# Minibinder design against a Rhodobacterales thioesterase

The target was a thioesterase from Rhodobacterales.

Target sequence: MFHYPQKILFQHCDPAGIVFYPRYYEMLNACIEAWFDEVLGYSFAKMHGADGRGVPTVWQNAEFHAPSRHGDALGFALRVTQVGTSSLDLEVQATCDKDQRAHFTCRLVFIRKDNGRSEPWPPELRQKLLNISKEDM

Starting binder: DDVLTRDFERNGIKVTATVTAPGVKKDPRRVPRGEPFSITLRFDPGDDLNSDLVDAVYMAALYVLRLRAF

Predicted starting complex, target first:
Amino acid sequence: MFHYPQKILFQHCDPAGIVFYPRYYEMLNACIEAWFDEVLGYSFAKMHGADGRGVPTVWQNAEFHAPSRHGDALGFALRVTQVGTSSLDLEVQATCDKDQRAHFTCRLVFIRKDNGRSEPWPPELRQKLLNISKEDM
Amino acid sequence: DDVLTRDFERNGIKVTATVTAPGVKKDPRRVPRGEPFSITLRFDPGDDLNSDLVDAVYMAALYVLRLRAF
Repeated sequence: MFHYPQKILFQHCDPAGIVFYPRYYEMLNACIEAWFDEVLGYSFAKMHGADGRGVPTVWQNAEFHAPSRHGDALGFALRVTQVGTSSLDLEVQATCDKDQRAHFTCRLVFIRKDNGRSEPWPPELRQKLLNISKEDM
Repeated sequence: DDVLTRDFERNGIKVTATVTAPGVKKDPRRVPRGEPFSITLRFDPGDDLNSDLVDAVYMAALYVLRLRAF
């Protein structure tokens, strides 16, 4: 399970010091990008640049359970829940001191950018994803 | 009364947003602050990244759903 720390900054909050909920999606995006780079070894720079590929989100669910405040130290915990031929399902839970703040589930699809069509994961990458999926059980 | 669905489009990408919250169907602006809620987004993939997802959420928050901050 990958852990991504995020301290809640003033910029994330409304005037009452509570996180404005769209800011969680920016944090989620950063967590997923960091996971691709640090865990898979497949940075978005290489994926989008050299390889001409992408992993757009086709479905996403967010549950917001409790407010977060300026200065909170959030932890985003990411696990792989399913690996398809061209798809990846992720679960990401945002907590503060063991209290659940937000819970995300996402489906990403691996695509060729030149035509927008889905493409099978490269075999080595798919094996990494399958191994991680087993470990995250 | 607790489920509201809206369709909108951003940069040619169609988005379906479904919000589940107490009373959201009747008046999304009056969903009590601090109450749990959920948002599901479905869309055709944009160019490449989760940036389309972030834009869709901001569109939903500002123009379509008018949900309170949480």

All structures and outcomes here were computed from models of the binding interface, not measured.

## The binder's pairing strand and helix

Design 1 carried L41M, L49V and A69R. Binder L41 had shared a backbone hydrogen bond with target Q60, L49 had no steady partner, and A69 grazed target D14 and F20. Predicted binding moved in neither direction, so the starting binder remained the current lead. M41 kept the bond and reached target Y25, V49 met target G116, and R69 found no lasting contact.

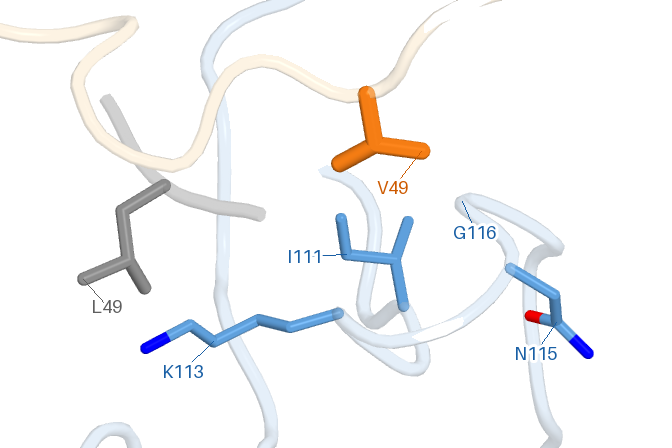
L49V by target I111, K113, N115 and G116, with the old binder overlaid on the new pose (old side chain gray, new orange, target residues blue). Throughout, dashed lines are the polar contacts of just the one model drawn; the text follows the consensus of the predictions, so the two can differ.

Design 2 changed the binder by F43V, L49T and Y58M. F43 had paired with target V58 and leaned on T57, L49 was free, and Y58 lay against target P22 and E26, hydrogen-bonding to R23 and E26. What followed was enhanced predicted binding, and this became the current lead.

V43 kept the pairing, T49 brushed target I111 and K113, and M58 met target T57. The pose shifted, bringing binder V54 onto target P56 and binder M59 onto target P22 and E26. The helix may have seated better, though no single mutation could be credited.

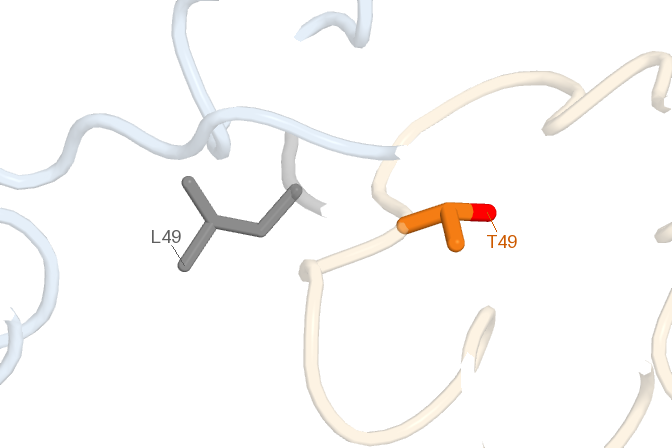
L49T, with the old binder overlaid on the new pose and no target residue near enough to draw.

Design 3 tried S38H, M58S and L62V, where S38 had touched target E63, M58 target T57, and L62 target Y21 and Y25. The set seemed to diminish predicted affinity. H38 and V62 kept their partners, but S58 lost T57, perhaps because serine was too short to replace methionine.

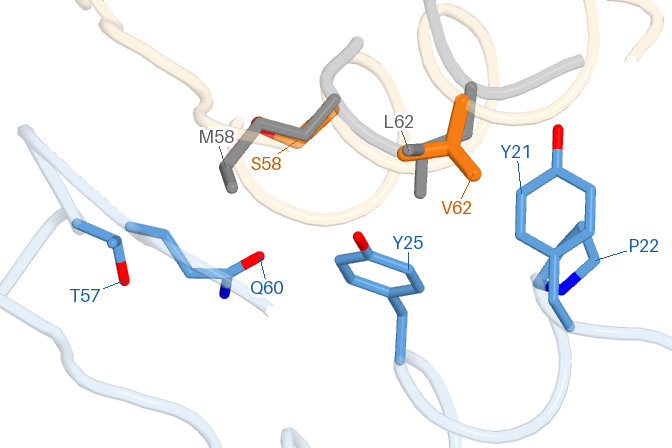
L62V and M58S with target Y21, P22, Y25, T57 and Q60.

Design 4 made L65K, at a leucine that only skimmed target Y21. It yielded a much looser binder in the model. K65 formed a backbone hydrogen bond to Y21, but the pose moved and binder V54, M58 and M59 lost packing contacts. The leucine may have helped position the helix.

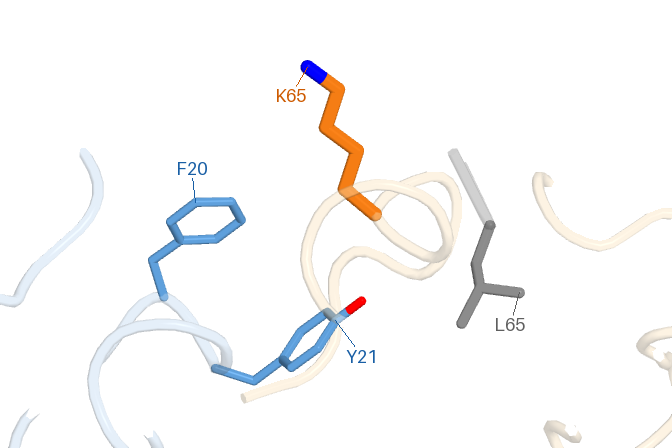
L65K near target F20 and Y21, with the old binder overlaid on the new pose.

Design 5 combined P36K, L41D and D52Y. P36 had grazed target F64 and H65, L41 paired with target Q60, and D52 brushed target H48. With these mutations, engagement was predicted to be impaired. K36 settled against H65, D41 added a hydrogen bond to Q60, and Y52 reached target F44. The cost of partly burying a charge at binder position 41 may have outweighed these additions.

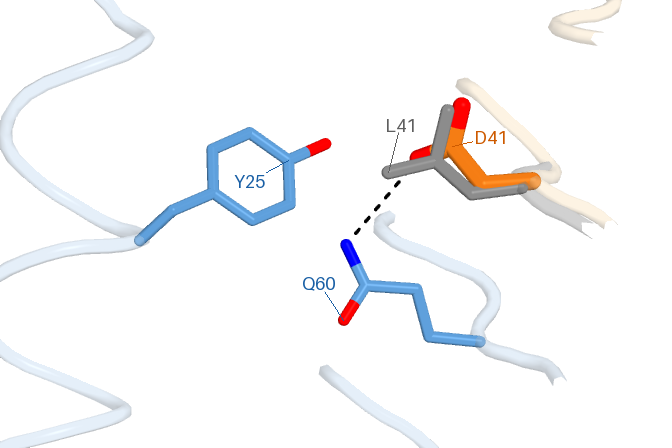
L41D beside target Y25 and Q60.

Design 6 introduced P36W, F37I and L65V. P36 had lightly touched target F64 and H65, and L65 target Y21, while F37 rested on Y21 and F64 and paired with the F64 backbone. Against the current lead, it lost heavily on predicted binding. The binder could not be placed reliably, so no contacts were available to explain the loss.

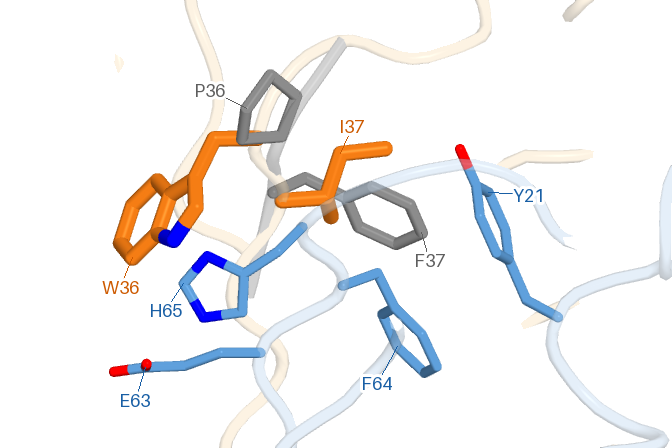
F37I and P36W with target Y21, E63, F64 and H65.

Design 7 carried R33Y, V54N and L65W. R33 had formed a salt bridge with target D14, V54 sat on target P56, and L65 skimmed target Y21. Predicted binding went sharply downward. Y33 hydrogen-bonded to D14, N54 did so to target N29, and W65 covered target F20 and Y21, but binder M58 and M59 lost their packing. The new contacts apparently could not replace the salt bridge and the helix's earlier fit.

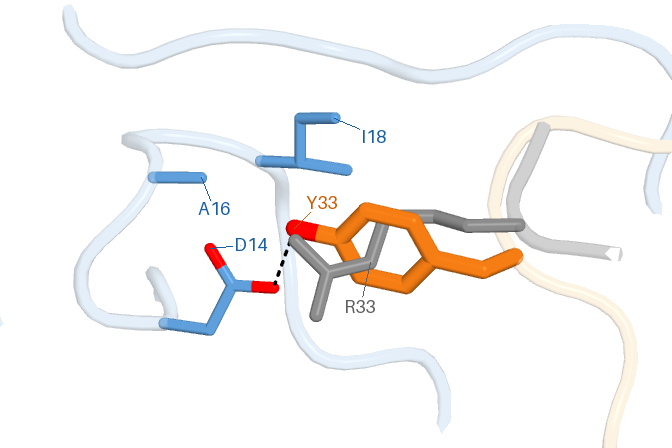
R33Y near target D14, A16 and I18.

Design 8 changed the binder by the reversion V43F, at a valine that touched and paired with target V58. No net effect on computed binding followed, and V43 stayed. F43 kept the pairing and added target T57. Either side chain seemed acceptable, suggesting that design 2 owed its gain to the other mutations.

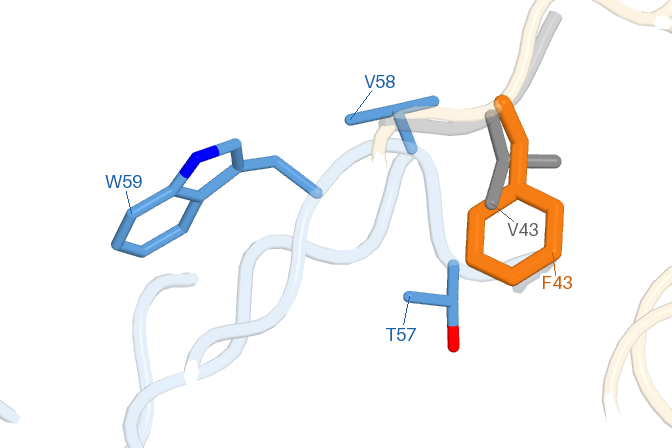
V43F with target T57, V58 and W59.

Design 9 tried G34F, L41Y and A69W. G34 had grazed target P67, L41 paired with target Q60, and A69 had no regular partner. The mutations appeared to weaken modelled affinity. F34 lay against P67, Y41 kept the pairing, and W69 met target D14, so the contacts did not explain the decline.

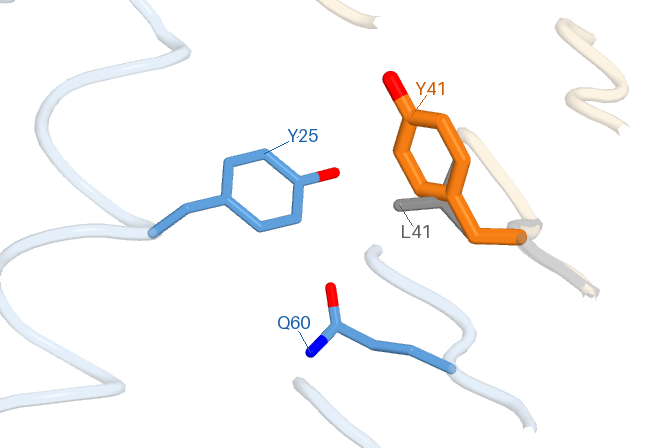
L41Y beside target Y25 and Q60.

Design 10 combined I39K, T40V and Y63Q. I39 had nestled against target Y21 and F64 while pairing with A62. T40 touched target W59 and hydrogen-bonded to N61, and Y63 covered target F20 and P22 and hydrogen-bonded to R23. The result was predicted to be a far looser binder. No dependable pose emerged. Plausible causes included a charge among aromatic rings and the loss of the threonine hydroxyl and tyrosine ring.

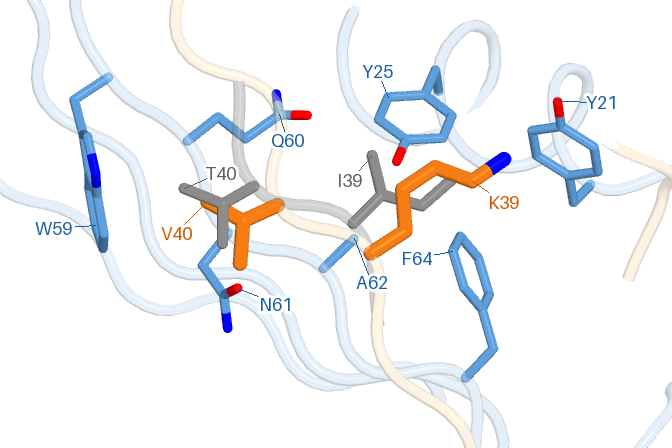
I39K and T40V overlaid on the earlier design's pose, with target residues including Y21, W59, N61 and F64.

## The helix ends and neighbouring contacts

Design 11 made S51T at the start of the helix, where serine had hydrogen-bonded to target H48 and touched P56. With threonine, engagement was expected to be enhanced, and this became the current lead. T51 rested against target I111, and binder D52 gained packing with target K113. The extra methyl group probably offered a useful nonpolar surface.

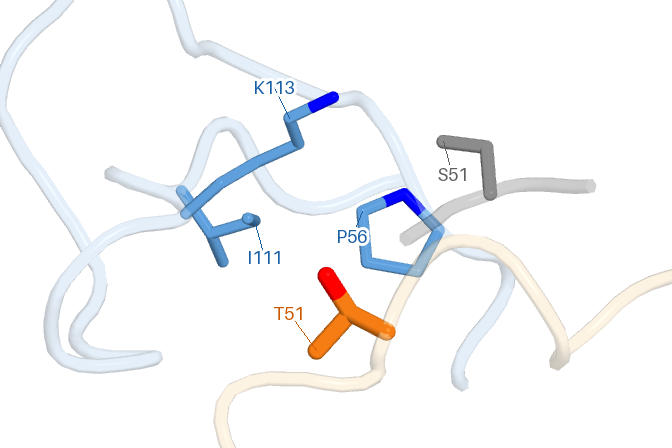
S51T near target P56, I111 and K113, with the old binder overlaid on the new pose.

Design 12 introduced F70S at the binder's last residue, which lightly touched target I18, V19, F20 and P67. Against the current lead, it lost by a wide margin on computed binding. S70 held no contact, the pose shifted, and binder T51 and D52 let go of target I111, H48 and K113. The ring may have anchored one end of the binder and thereby steadied the other.

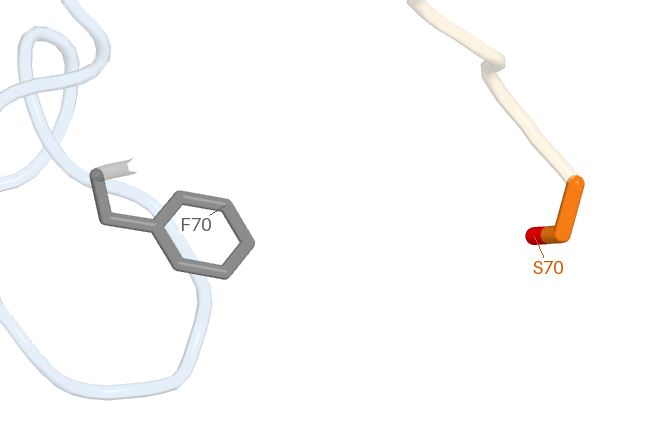
F70S, with the old binder overlaid on the new pose and no target residue within drawing range.

Design 13 carried F37Y, I39K and L62F. F37 and I39 had both contacted target Y21 and F64, and L62 target Y21 and Y25. The predicted direction for binding was steeply downward. As in design 10, the model found no reliable placement, casting suspicion on the shared I39K without isolating it.

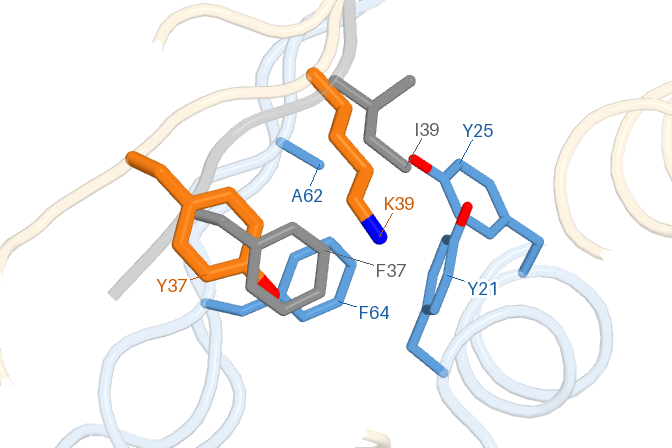
I39K and F37Y with target Y21, Y25, A62 and F64.

Design 14 changed the binder by D52E. The aspartate had a hydrogen bond to target H48 and a salt bridge with K113. Modelled binding showed no net change, and D52 was kept. E52 had no steady partner, but binder T51 bonded to H48, N50 met K113, and D47 paired with target G116, possibly compensating.

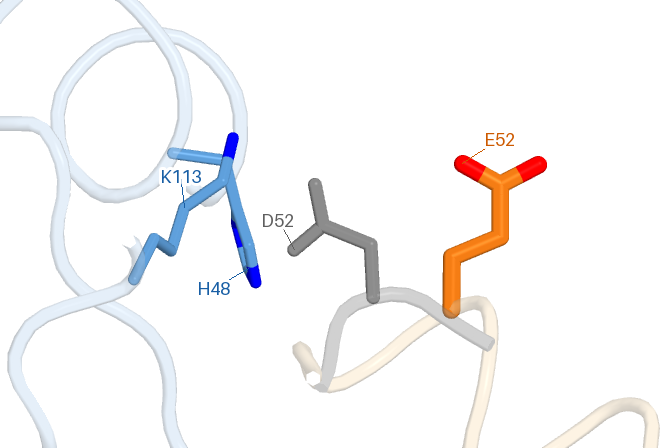
D52E with target H48 and K113.

## The target surface around Y21 and Y25

Design 15 tried D55H, L62I and R66L. D55 had brushed target N29 and T57, L62 lay on target Y21 and Y25 with a backbone hydrogen bond to Y21, and R66 grazed Y21. The set seemed to lower predicted affinity. All three new residues added packing, but I62 lacked the hydrogen bond, binder I39 left target F64, and binder D52 left target H48 and K113. Those losses may have dominated.

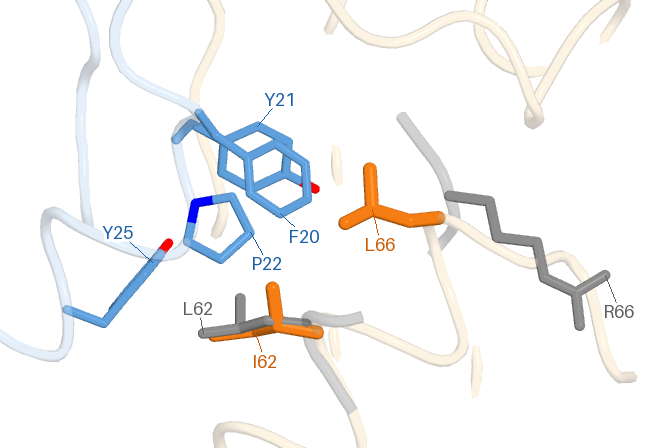
L62I and R66L with target F20, Y21, P22 and Y25.

Design 16 made I39L, at the isoleucine lying against target Y21 and F64. It gave a looser binder in the prediction. L39 retained Y21 and the backbone pairing with target A62 but lost F64, and contacts around binder T51 and D52 rearranged. Shape, as well as hydrophobicity, appeared to matter here.

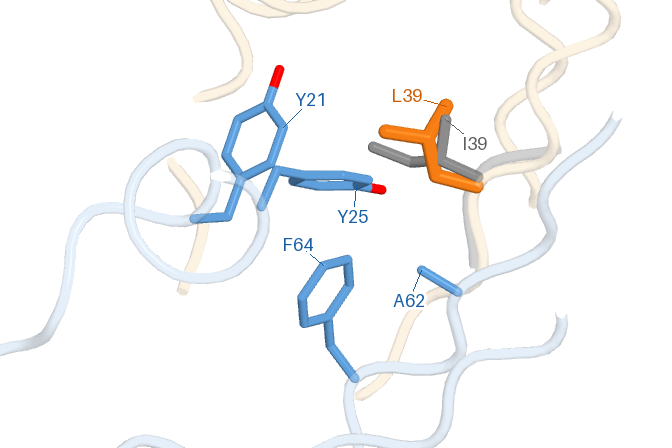
I39L with target Y21, Y25, A62 and F64.

Design 17 combined F37R, R42K and D55F. F37 had rested on target Y21 and F64, R42 on target W59, and D55 only skimmed target N29 and T57. With these mutations, predicted engagement was enhanced, and this became the current lead.

R37 kept its packing and backbone bond with F64, K42 only brushed W59, and F55 spread across target Y25, E26 and N29. Binder P45 also reached target V58, and binder T51 moved to target F44 and H48. The new ring plausibly filled an underused patch.

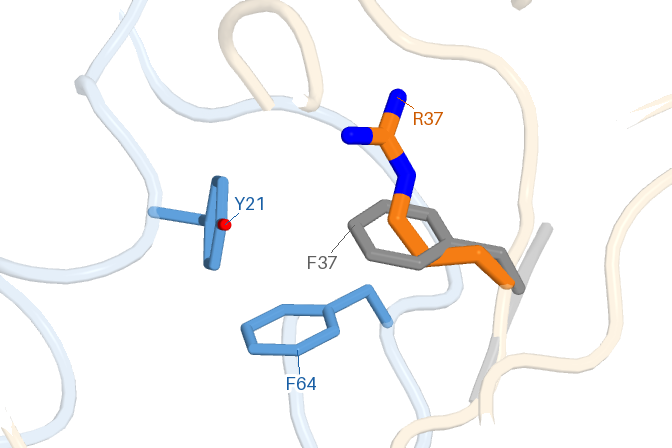
F37R beside target Y21 and F64.

Design 18 made the single reversion F55D, at the ring touching target Y25, E26 and N29. Against the current lead, it lost on predicted binding. D55 again only grazed target N29 and T57, and the recent contacts of binder P45 and T51 disappeared. This isolated F55 as a contributor, probably because it covered more surface and avoided a negative charge near target E26.

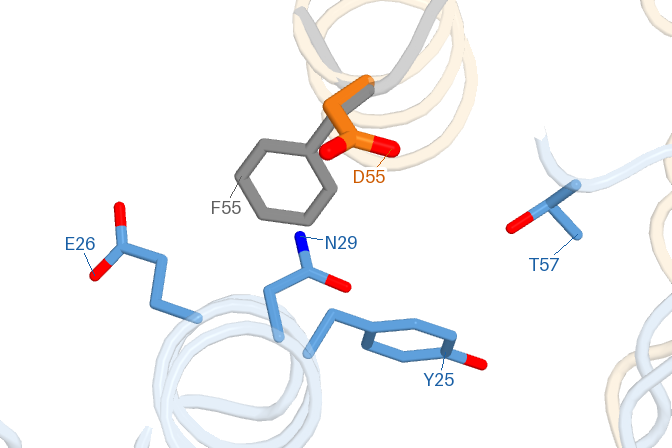
F55D with target Y25, E26, N29 and T57.

Design 19 carried P32E, R37F and F55D. P32 had no lasting contact, R37 paired with target F64, and F55 covered target Y25, E26 and N29. Computed binding moved downward. E32 brushed target Y21 and F37 regained it, but D55 made little contact, and binder A69 and F70 lost contacts with target D14, I18 and V19. Restoring F37 apparently did not make up for removing F55.

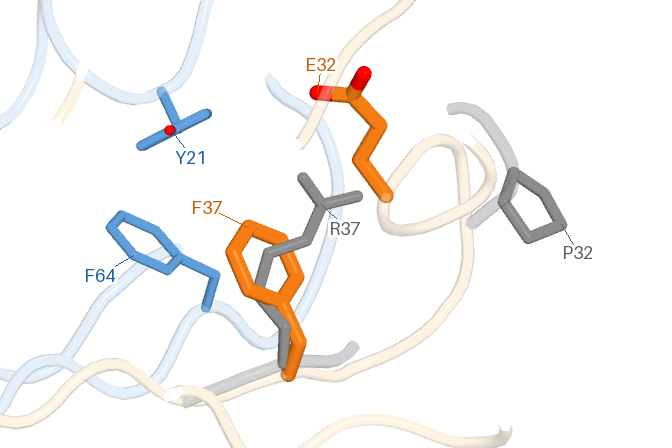
R37F and P32E near target Y21 and F64.

## The whole interface

Design 17 was the best overall, with far better predicted binding than the start. It carried F37R, R42K, F43V, L49T, S51T, D55F and Y58M.

Final binder: DDVLTRDFERNGIKVTATVTAPGVKKDPRRVPRGEPRSITLKVDPGDDTNTDLVFAVMMAALYVLRLRAF

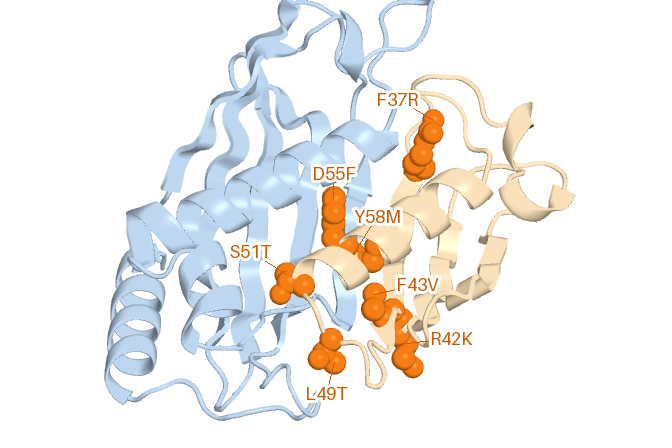
The final complex, with the target pale blue, the binder pale orange and side chains that differ from the start as orange spheres.

The predictions favored a binder strand whose positions 37, 39, 41 and 43 paired with the backbone of target F64, A62, Q60 and V58. Isoleucine was preferred at 39, whereas 43 accepted valine or phenylalanine and 37 paired as either arginine or phenylalanine. Leucine or methionine suited 41, while aspartate and tyrosine there appeared only in poorer combinations.

On the binder's helix, they favored threonine at 51, phenylalanine at 55 against target Y25, E26 and N29, and leucine at 65. The best model also used nonpolar V54, M58, M59 and L62, aromatic Y63, and a salt bridge from binder R33 to target D14, although none of these was tested alone.

The predictions argued against lysine at binder positions 39 or 65, aspartate at 55, and serine in place of the terminal F70. Extra contacts did not reliably improve predicted binding, and lightly touching residues such as binder L65 and F70 were among the costliest to replace.